A protein surface made largely of helices and short side chains poses a chemical problem. It offers little to grip, and most of its backbone is already hydrogen bonded within the helices. A binder has to fit the shallow relief and find partners for the polar groups it covers. Here the surface belongs to a bacterial GST N-terminal domain-containing protein, and the binder is a nanobody. All structures and outcomes that follow are model predictions, and experiments might show something different.

Target sequence: MRLIGMLDSPYVRRVAISAKCLGVPLEHESVSVFRHFEQFQHINPVVKAPTLVLDDGNVLMDSTLIIDYLEALAAPGKSLMPADLGQRVRSLRLIGLALAACEKSVQIYYERNLRPTEIQHAPWVERVEGQLAAAYGMLEQELEKQPLGTDGNLDQAGITVAVAWSFTNLVVPDQVQGKAFPLISAFTAYAEGLEAFVSTPME

Starting nanobody: QVQLQESGGGLVQPGGSLRLSCAASGSIFDIIMMGWYRQAPGKQRELVAAIFSDGTILYADSVKGRFTISRDNAKNTVYLQMNSLKPEDTAVYYCTAIKRKGYRHYWGQGTQVTVSS

The predicted pose of the binder on its target:
């Protein structure tokens, strides 16, 4: 199977890290939706990263749908999602907040880099910045109630939270500079030192 | 670039103590965390201790109460005081630093700690 997209995308990166944690082998191809548009379009006409090309030629997209497929391939006991329904609800809540933070970080990044001349007074940008702060604020509150483990057992919520936080600090670090998110920060620092993360850099 | 220089490893008897130090140099103005990971033969690298620029400290459960991390901000140096050492603490100890941008880990070369009678 071939994973298509750049690792500086949090969505591509979370798939790559999840596959390593699940023990599912992937071949990674660094194809940019921007710099390599025609090459990507030949693989997937929708030009959306991540794209997973299966050995039979079927094409999957969307990181959450791809991870659902990888979960089905994983050996028993390898799942990154809790079996207990209450803990699964918590995992889904954390993943949703982290993916929202990714989305809002991308929206701010695109506004700054794709529309330099259109920004007047941008109530829209202030709204998106507020949504990003809310997502990380709610994440921090959840970790205050129950931390993400730092015992070497990495789950899907941990992967997605760490990937999101690292991405925000890559593309829009000012959005979280001077704000206190000590639990997210500490967990991300821990996770980024694990083999699955170290071998999957955003470069 | 960040360069990390570790020192203080060695051979010690069970129950003994060692103090590791790690000095950071280079582009260090945006380092937000310094810490220690260790890797025993045949095992994955694991967190030992980390100290953040805001003063937050993490310890692995296996070292709580025995190890103490500290930082000299003026020297950009982190220390790991390791007391009550056990044979299972035997590993290569890697210093690490994280910059805010991208949360990239920079790693030292590692220093061997061997706890054996």
């Amino acid at each position: 199977m071939r994973l298509i997209g750049m690792l500086d995308s949090p969505y591509v990166r979370r798939v790559a890290i999840s596959a390593k944690c699940l023990g599912v082998p992937l071949e990674h191809e660094s194809v940019s939706v921007f710099r390599h548009f025609e090459q990507f379009q030949h693989i997937n006409p929708v030009v959306k990263a991540p794209t997973l090309v299966l050995d039979d030629g079927n094409v999957l997209m969307d990181s959450t749908l791809i991870i659902d497929y990888l979960e089905a391939l994983a050996a028993p006991g390898k799942s990154l999602m809790p079996a207990d329904l209450g803990q699964r609800v918590r995992s889904l809540r954390l993943i949703g907040l982290a993916l929202a933070a990714c989305e809002k970080s991308v929206q701010i990044y695109y506004e700054r880099n794709l529309r330099p001349t259109e920004i007047q007074h941008a109530p829209w940008v202030e709204r998106v910045e507020g949504q990003l702060a809310a997502a990380y604020g709610m994440l921090e509150q959840e970790l205050e109630k129950q931390p993400l483990g730092t015992d070497g057992n990495l789950d899907q919520a941990g992967i997605t939270v760490a990937v999101a936080w690292s991405f925000t600090n890559l593309v829009v670090p000012d959005q979280v500079q001077g704000k206190a998110f000590p639990l997210i920060s500490a967990f991300t620092a821990y996770a980024e030192g694990l083999e699955a993360f170290v071998s999957t850099p955003m470069e | 670039q960040v360069q990390l220089q570790e020192s203080g490893g060695g051979l010690v008897q069970p129950g003994g103590s060692l103090r590791l130090s790690c000095a950071a140099s280079g582009s260090i103005f945006d380092i937000i965390m310094m810490g220690w990971y260790r890797q025993a033969p045949g095992k994955q690298r694991e967190l030992v201790a980390a100290i953040f620029s805001d003063g937050t400290i993490l310890y692995a459960d296996s070292v709580k109460g025995r190890f103490t991390i500290s930082r000299d901000n003026a020297k950009n140096t982190v220390y790991l005081q390791m007391n009550s050492l056990k044979p299972e603490d035997t590993a290569v100890y890697y210093c690490t630093a994280i910059k805010r941008k991208g949360y990239r880990h920079y790693w030292g070369q590692g220093t061997q700690v061997t706890v054996s009678s």

Numbering runs sequentially along each chain, without an antibody numbering scheme. At the start, the nanobody's CDR2 lies over target Ser185, Ala186 and Ala189, while CDR3 reaches from target Trp165, Asn169 and Leu170 across to Glu192 and Gly193. Framework residues Tyr37, Leu47 and Trp107 meet the target around Tyr190, Gly193 and Val198. Every change is made in the nanobody, and each trial is compared with the reference, meaning the best design so far.

## Trial 1: CDR2 and CDR3

Asp54Met, Leu58Ile and Tyr103Ile together make the design far less likely to bind, by the model, which cannot place it with confidence. In the reference, Asp54 grazes target Pro182 and Leu58 rests on target Ala186. Tyr103 hydrogen bonds to target Trp165 and Ser185 and lies against Ser166, Asn169, Thr188 and Ala189. Isoleucine has neither its ring nor its hydroxyl, a plausible cause, though the three changes cannot be separated.

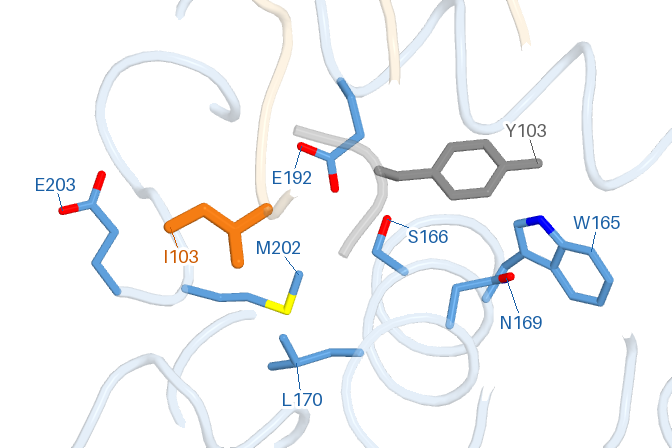
Tyr103Ile, laid onto the earlier pose near target Trp165, Ser166 and Asn169, with the old side chain gray, the new one orange and target residues blue. Each close-up shows one of several predicted models, with close polar atoms joined by dashes; the text counts only contacts that most of the models share.

## Trial 2: Position 32

With Ile32Leu in CDR1, predicted binding becomes far less likely, and no reliable pose emerges. Ile32 only brushes target Ser185, so its contacts do not explain the loss. Moving the side chain's branch point may disturb the nanobody's own loop packing.

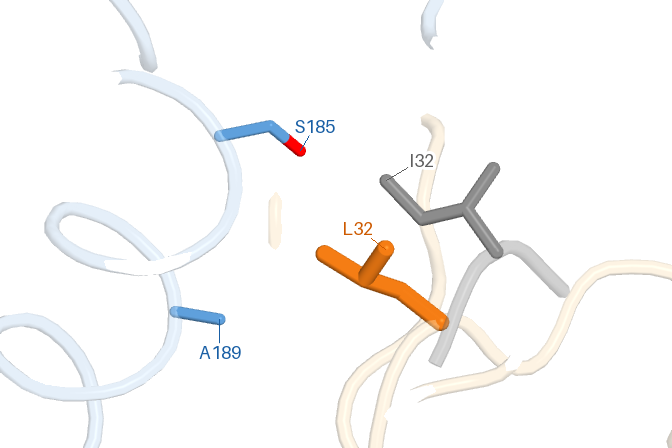
Ile32Leu beside target Ser185 and Ala189.

## Trial 3: Position 101

Lys101Arg gives a design that the model finds more likely to bind, and it becomes the reference. Both side chains, in CDR3, lie against target Leu170. Arginine keeps the charge and ends in a broad, flat group that may cover the leucine better, although no new contact appears.

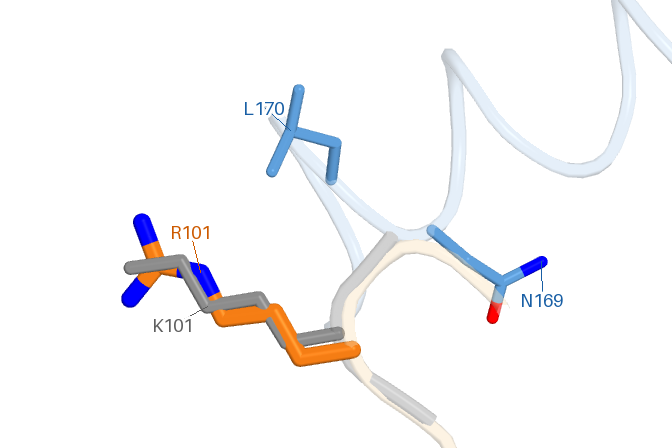
Lys101Arg with target Asn169 and Leu170.

## Trial 4: Position 100

Arg100Asn is less likely to bind, by the model, and is dropped. Arg100 sits at the edge of the interface, just reaching target Asn169. Asparagine keeps that faint contact and adds an equally faint one with target Gln177, so the contacts leave the decline unexplained.

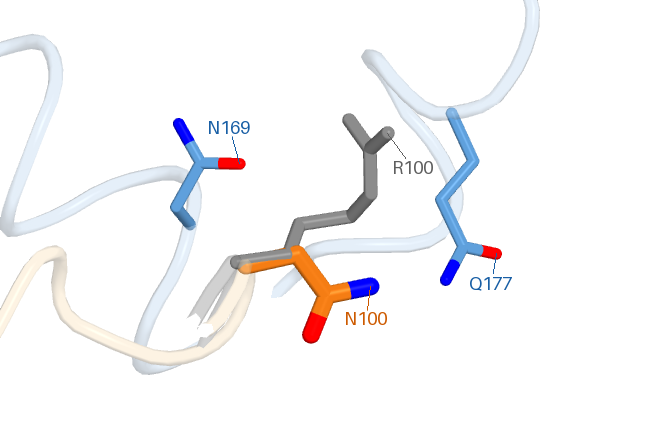
Arg100Asn near target Asn169 and Gln177.

## Trial 5: Position 33

The model rates Met33Phe, in CDR1, far less likely to bind and finds no dependable pose. Met33 makes only glancing contact with target Ala189. A rigid ring may not fit where a flexible chain does, crowding either the target helix or neighboring nanobody residues.

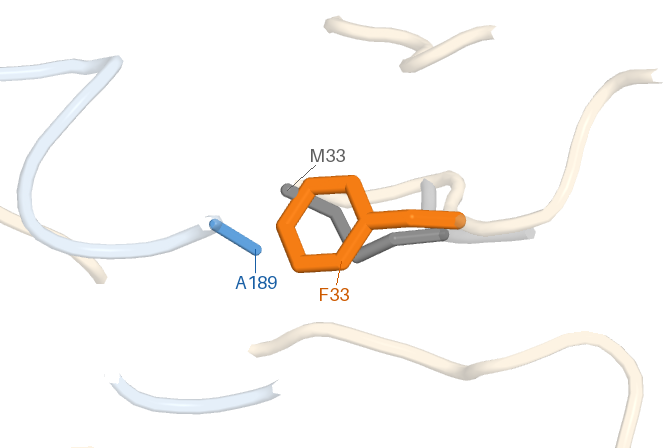
Met33Phe next to target Ala189.

## Trial 6: Position 105

His105Phe leaves the design far less likely to bind in the prediction, with its placement uncertain. In the reference, this CDR3 histidine hydrogen bonds to the backbone of target Ala189 and Gly193 and lies against Glu192 and Gly193. Phenylalanine keeps a flat ring but lacks the nitrogens, which suggests that this spot needs polar atoms as well as shape.

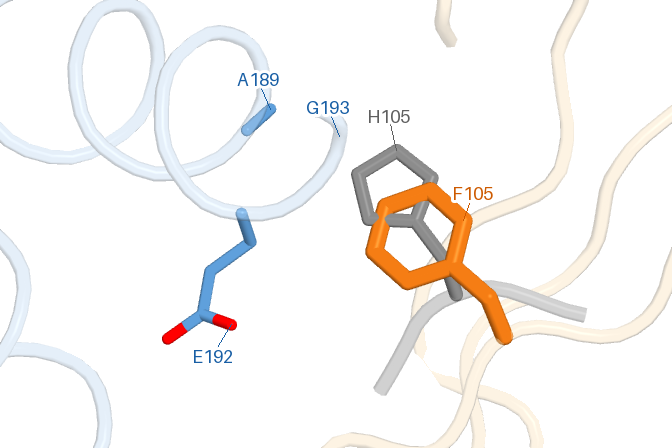
His105Phe with target Ala189, Glu192 and Gly193.

## Trial 7: Position 103

After Tyr103Asn, the design is far less likely to bind, by the model, and has no trustworthy pose. Asparagine can form hydrogen bonds, but it is probably too short to reach target Trp165 and Ser185 as tyrosine does, and too small to cover Thr188 and Ala189. Made alone, this change shows how much the prediction depends on the tyrosine.

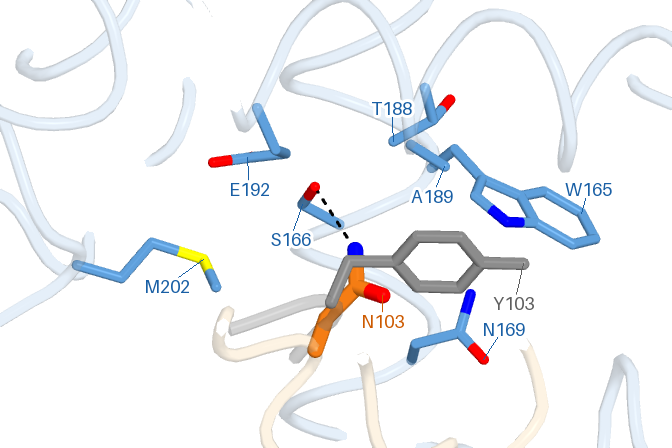
Tyr103Asn among target Trp165, Asn169, Thr188 and Ala189.

## Trial 8: Positions 52, 102 and 105

Combining Phe52Leu, Gly102Ile and His105Leu makes binding far less likely in the model, which settles on no clear arrangement. The changes remove a ring lying over target Ala186 and Ala189, add bulk where Gly102 makes a backbone hydrogen bond with target Asn169, and take away the polar ring of His105. Any of these could contribute.

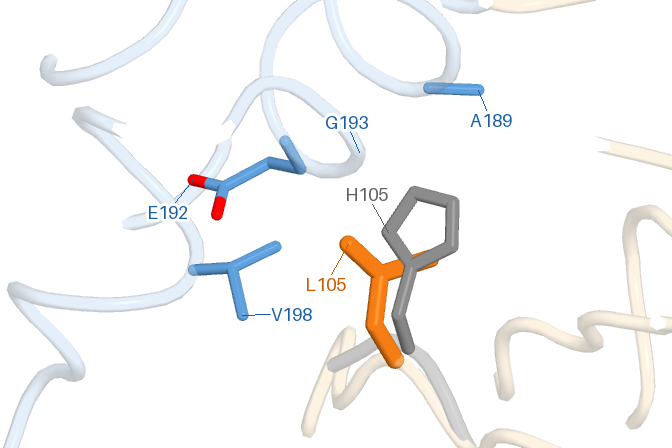
His105Leu, laid onto the earlier pose beside target Ala189, Glu192 and Gly193.

## Trial 9: Position 100

Arg100Gly is about as likely to bind as the reference, by the model, and is not kept. Glycine still skims target Asn169, and nanobody Arg101 gains a hydrogen bond to the backbone of target Leu170. The arginine at 100 therefore seems dispensable. The decline with asparagine may reflect something about asparagine itself, such as its effect on loop shape.

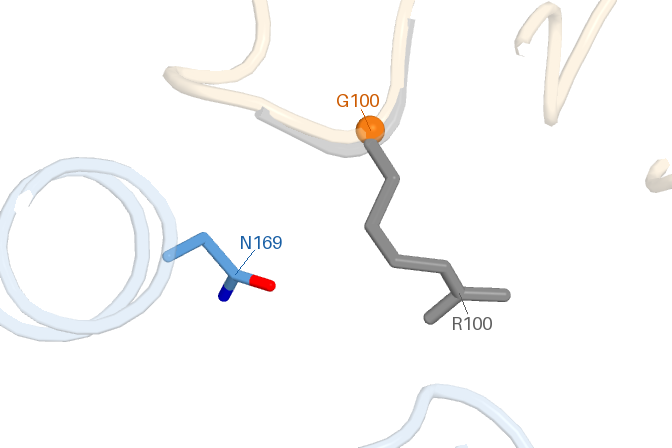
Arg100Gly near target Asn169.

## Trial 10: Position 102

Gly102Leu lowers the predicted likelihood of binding. Leucine reaches target Glu203, but the backbone hydrogen bond with target Asn169 disappears, and nanobody Tyr103 loses its close packing against target Ser185. Having no side chain, glycine probably lets the loop bend and approach the helix in a way that leucine cannot.

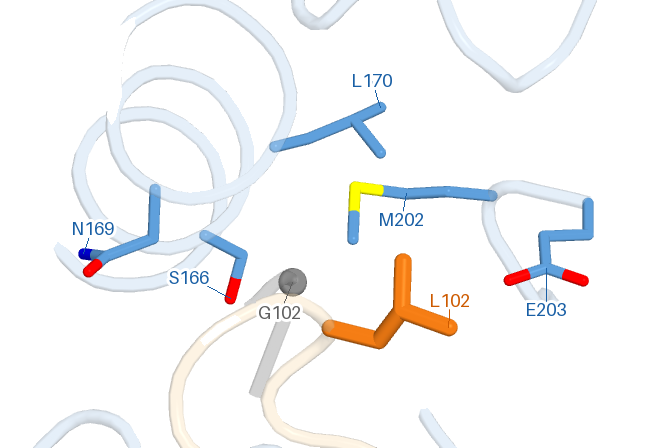
Gly102Leu with target Asn169, Leu170 and Glu203.

## Trial 11: Three positions in CDR3

A design carrying Gly102Leu, Tyr103Asn and His105Lys is far less likely to bind, by the model, and cannot be positioned reliably. All three original residues hydrogen bond to the target. Since the first two changes are each harmful alone, the result says little about lysine at 105.

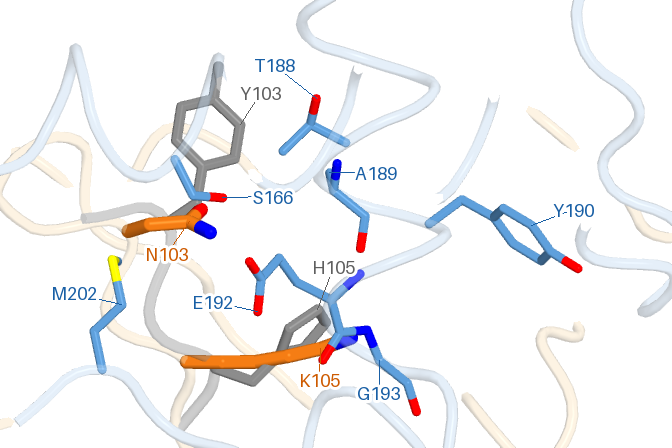
Tyr103Asn and His105Lys, laid onto the earlier pose near target Thr188, Ala189, Glu192 and Gly193.

## Trial 12: Position 58

By the model, Leu58Met in CDR2 is more likely to bind, and it joins Lys101Arg in the reference. Methionine rests on target Ala186 as leucine does, and nanobody Tyr103 picks up contact with target Ser166. An unbranched, flexible chain may settle more easily over the small alanine.

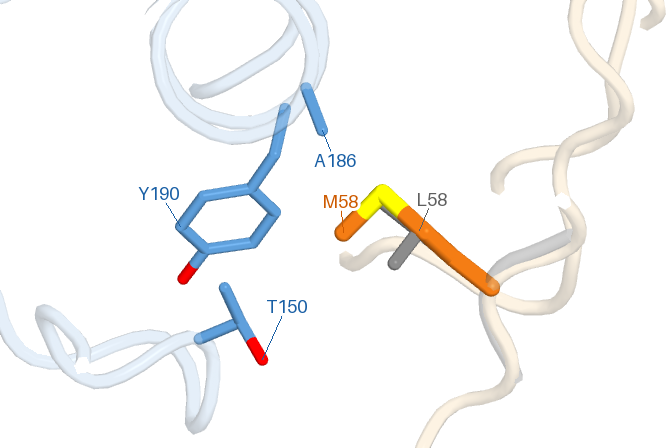
Leu58Met with target Thr150, Ala186 and Tyr190.

## Trial 13: Positions 53, 56 and 98

Ser53Asp, Thr56Arg and Ile98Leu together make the design far more likely to bind, by the model, and all three are carried forward. In CDR2, Thr56 has no lasting target contact, whereas the longer arginine lies against target Pro182 and hydrogen bonds to its backbone. Position 53 makes no consistent contact before or after, and Leu98 in CDR3 covers target Ala189 as isoleucine does. The arginine's contact is the visible difference, but the gain belongs to the set.

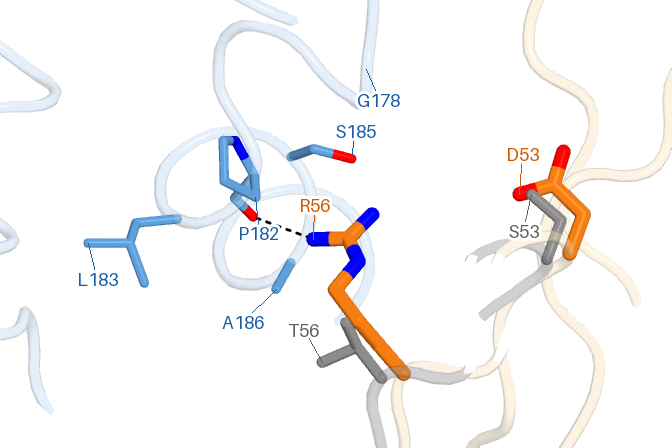
Thr56Arg and Ser53Asp near target Pro182, Ser185 and Ala186.

## Trial 14: Positions 56, 58 and 102

With Arg56Thr, Met58Ile and Gly102Arg, the modelled chance of binding falls steeply. Thr56 gives up target Pro182, while Ile58 stays on target Ala186. Arg102 trades the backbone bond to target Asn169 for contact with Leu170 and a hydrogen bond to the Met202 backbone, and nanobody Arg104 forms a salt bridge with target Glu203. Meanwhile, nanobody Arg101, Tyr103 and Trp107 lose packing against target Leu170, Ser185 and Val198, respectively. The new polar contacts apparently cannot make up for the disturbed fit.

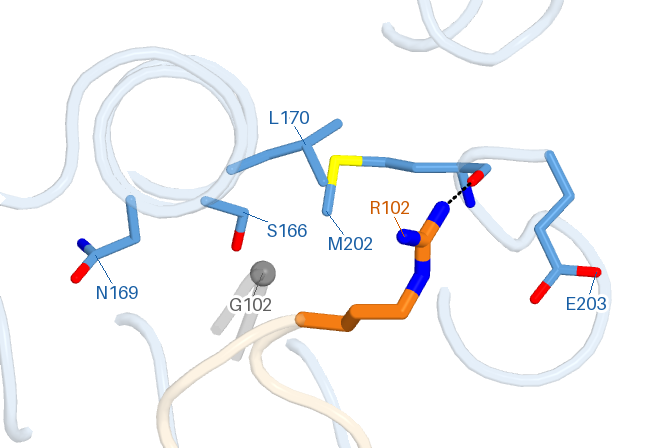
Gly102Arg among target Asn169, Leu170, Met202 and Glu203.

## Trial 15: Position 54

Asp54Ser is far less likely to bind, by the model. In the reference, Asp54 only lightly meets target Lys179. Serine hydrogen bonds to target Glu144 instead, with the nanobody in a different pose. The negative charge near the lysine may help select the original orientation, though so faint a contact is thin evidence.

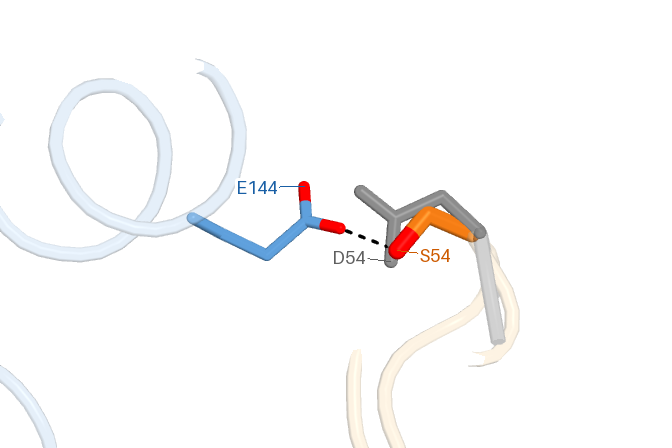
Asp54Ser near target Glu144, with the old binder laid onto the new pose.

## Trial 16: Position 56

Arg56Tyr leaves the predicted likelihood of binding essentially unchanged, and arginine stays. Tyrosine gives up the contacts with target Pro182 and lies on target Ala186 instead. The arginine's charge and hydrogen bond thus seem replaceable, perhaps by another large side chain that reaches the target.

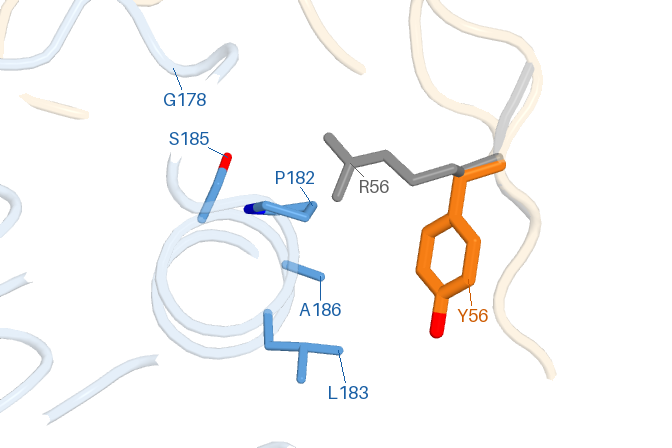
Arg56Tyr with target Pro182 and Ala186.

## Trial 17: Positions 56, 100 and 102

The model judges Arg56Thr, Arg100Ser and Gly102Arg, made together, far less likely to bind. Thr56 no longer reaches target Pro182, Ser100 remains marginal beside target Asn169, and Arg102 contacts target Leu170 while losing the bond to Asn169. Nanobody Asp53 gains a salt bridge and Asp54 gains packing with target Lys179, and Met33 closes on target Ala189. However, nanobody Tyr37 loses its hydrogen bond to the Ala189 backbone, and Tyr103 its packing on target Ser185. The nanobody seems to shift at the expense of its central contacts.

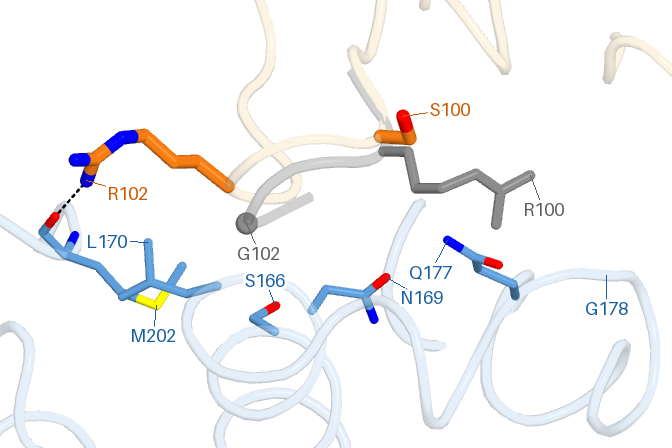
Gly102Arg and Arg100Ser near target Asn169, Leu170 and Gly178.

## Trial 18: Position 102

Gly102Gln alone makes the design far less likely to bind, by the model. Glutamine only grazes target Leu170 and Met202, and the backbone bond to Asn169 is gone. Nanobody Tyr37 and Arg56 also lose hydrogen bonds to the backbone of target Ala189 and Pro182, respectively, although Met33 gains contact with target Ala189 and Met58 with target Tyr190. Since both a polar and a nonpolar replacement fare worse, the likely problem is having a sizeable side chain here at all.

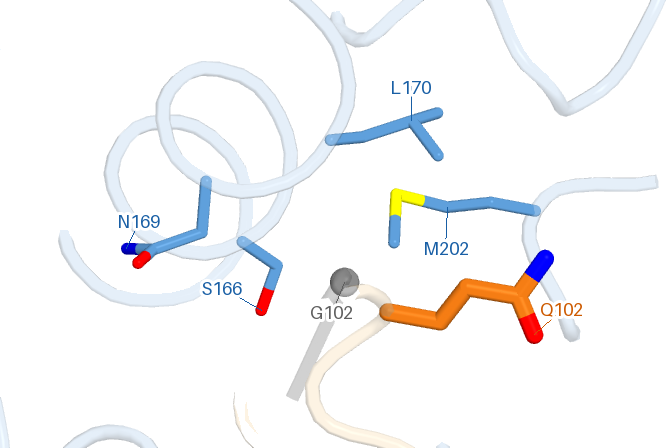
Gly102Gln with target Asn169, Leu170 and Met202.

## What this target asks of a binder

The best design comes from trial 13 and carries Ser53Asp, Thr56Arg, Leu58Met, Ile98Leu and Lys101Arg. By the model, it is far more likely to bind than the starting nanobody, and its interface is predicted with confidence.

Final nanobody: QVQLQESGGGLVQPGGSLRLSCAASGSIFDIIMMGWYRQAPGKQRELVAAIFDDGRIMYADSVKGRFTISRDNAKNTVYLQMNSLKPEDTAVYYCTALKRRGYRHYWGQGTQVTVSS

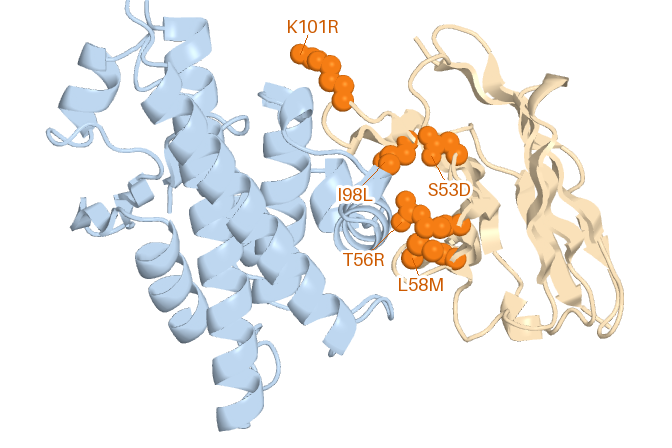
The whole final complex, with the target pale blue, the nanobody pale orange and the side chains that differ from the start as orange spheres.

The predictions favor keeping three CDR3 residues: Gly102 for a close backbone approach to target Asn169, Tyr103 for a large ring and hydrogen bonds to target Trp165 and Ser185, and His105 for a polar ring against the backbone of target Ala189 and Gly193. Framework Tyr37, Leu47 and Trp107 complete this face, though no trial changes them.

Around that core, the predictions favor covering the target's small and nonpolar side chains, with Arg101 on target Leu170 and Met58 on target Ala186. Phe52 and Leu98 cover target Ala189, though neither is tested alone. Arginine and tyrosine serve about equally at position 56, and position 100 accepts glycine but fares worse with asparagine.

They argue against bulk at 102, a small side chain at 103, and phenylalanine at 105 or 33. They also favor retaining Ile32 and Asp54, despite their slight contacts. Above all, the modelled designs do poorly when new contacts at the rim come at the cost of the hydrogen bonds and close packing at the center.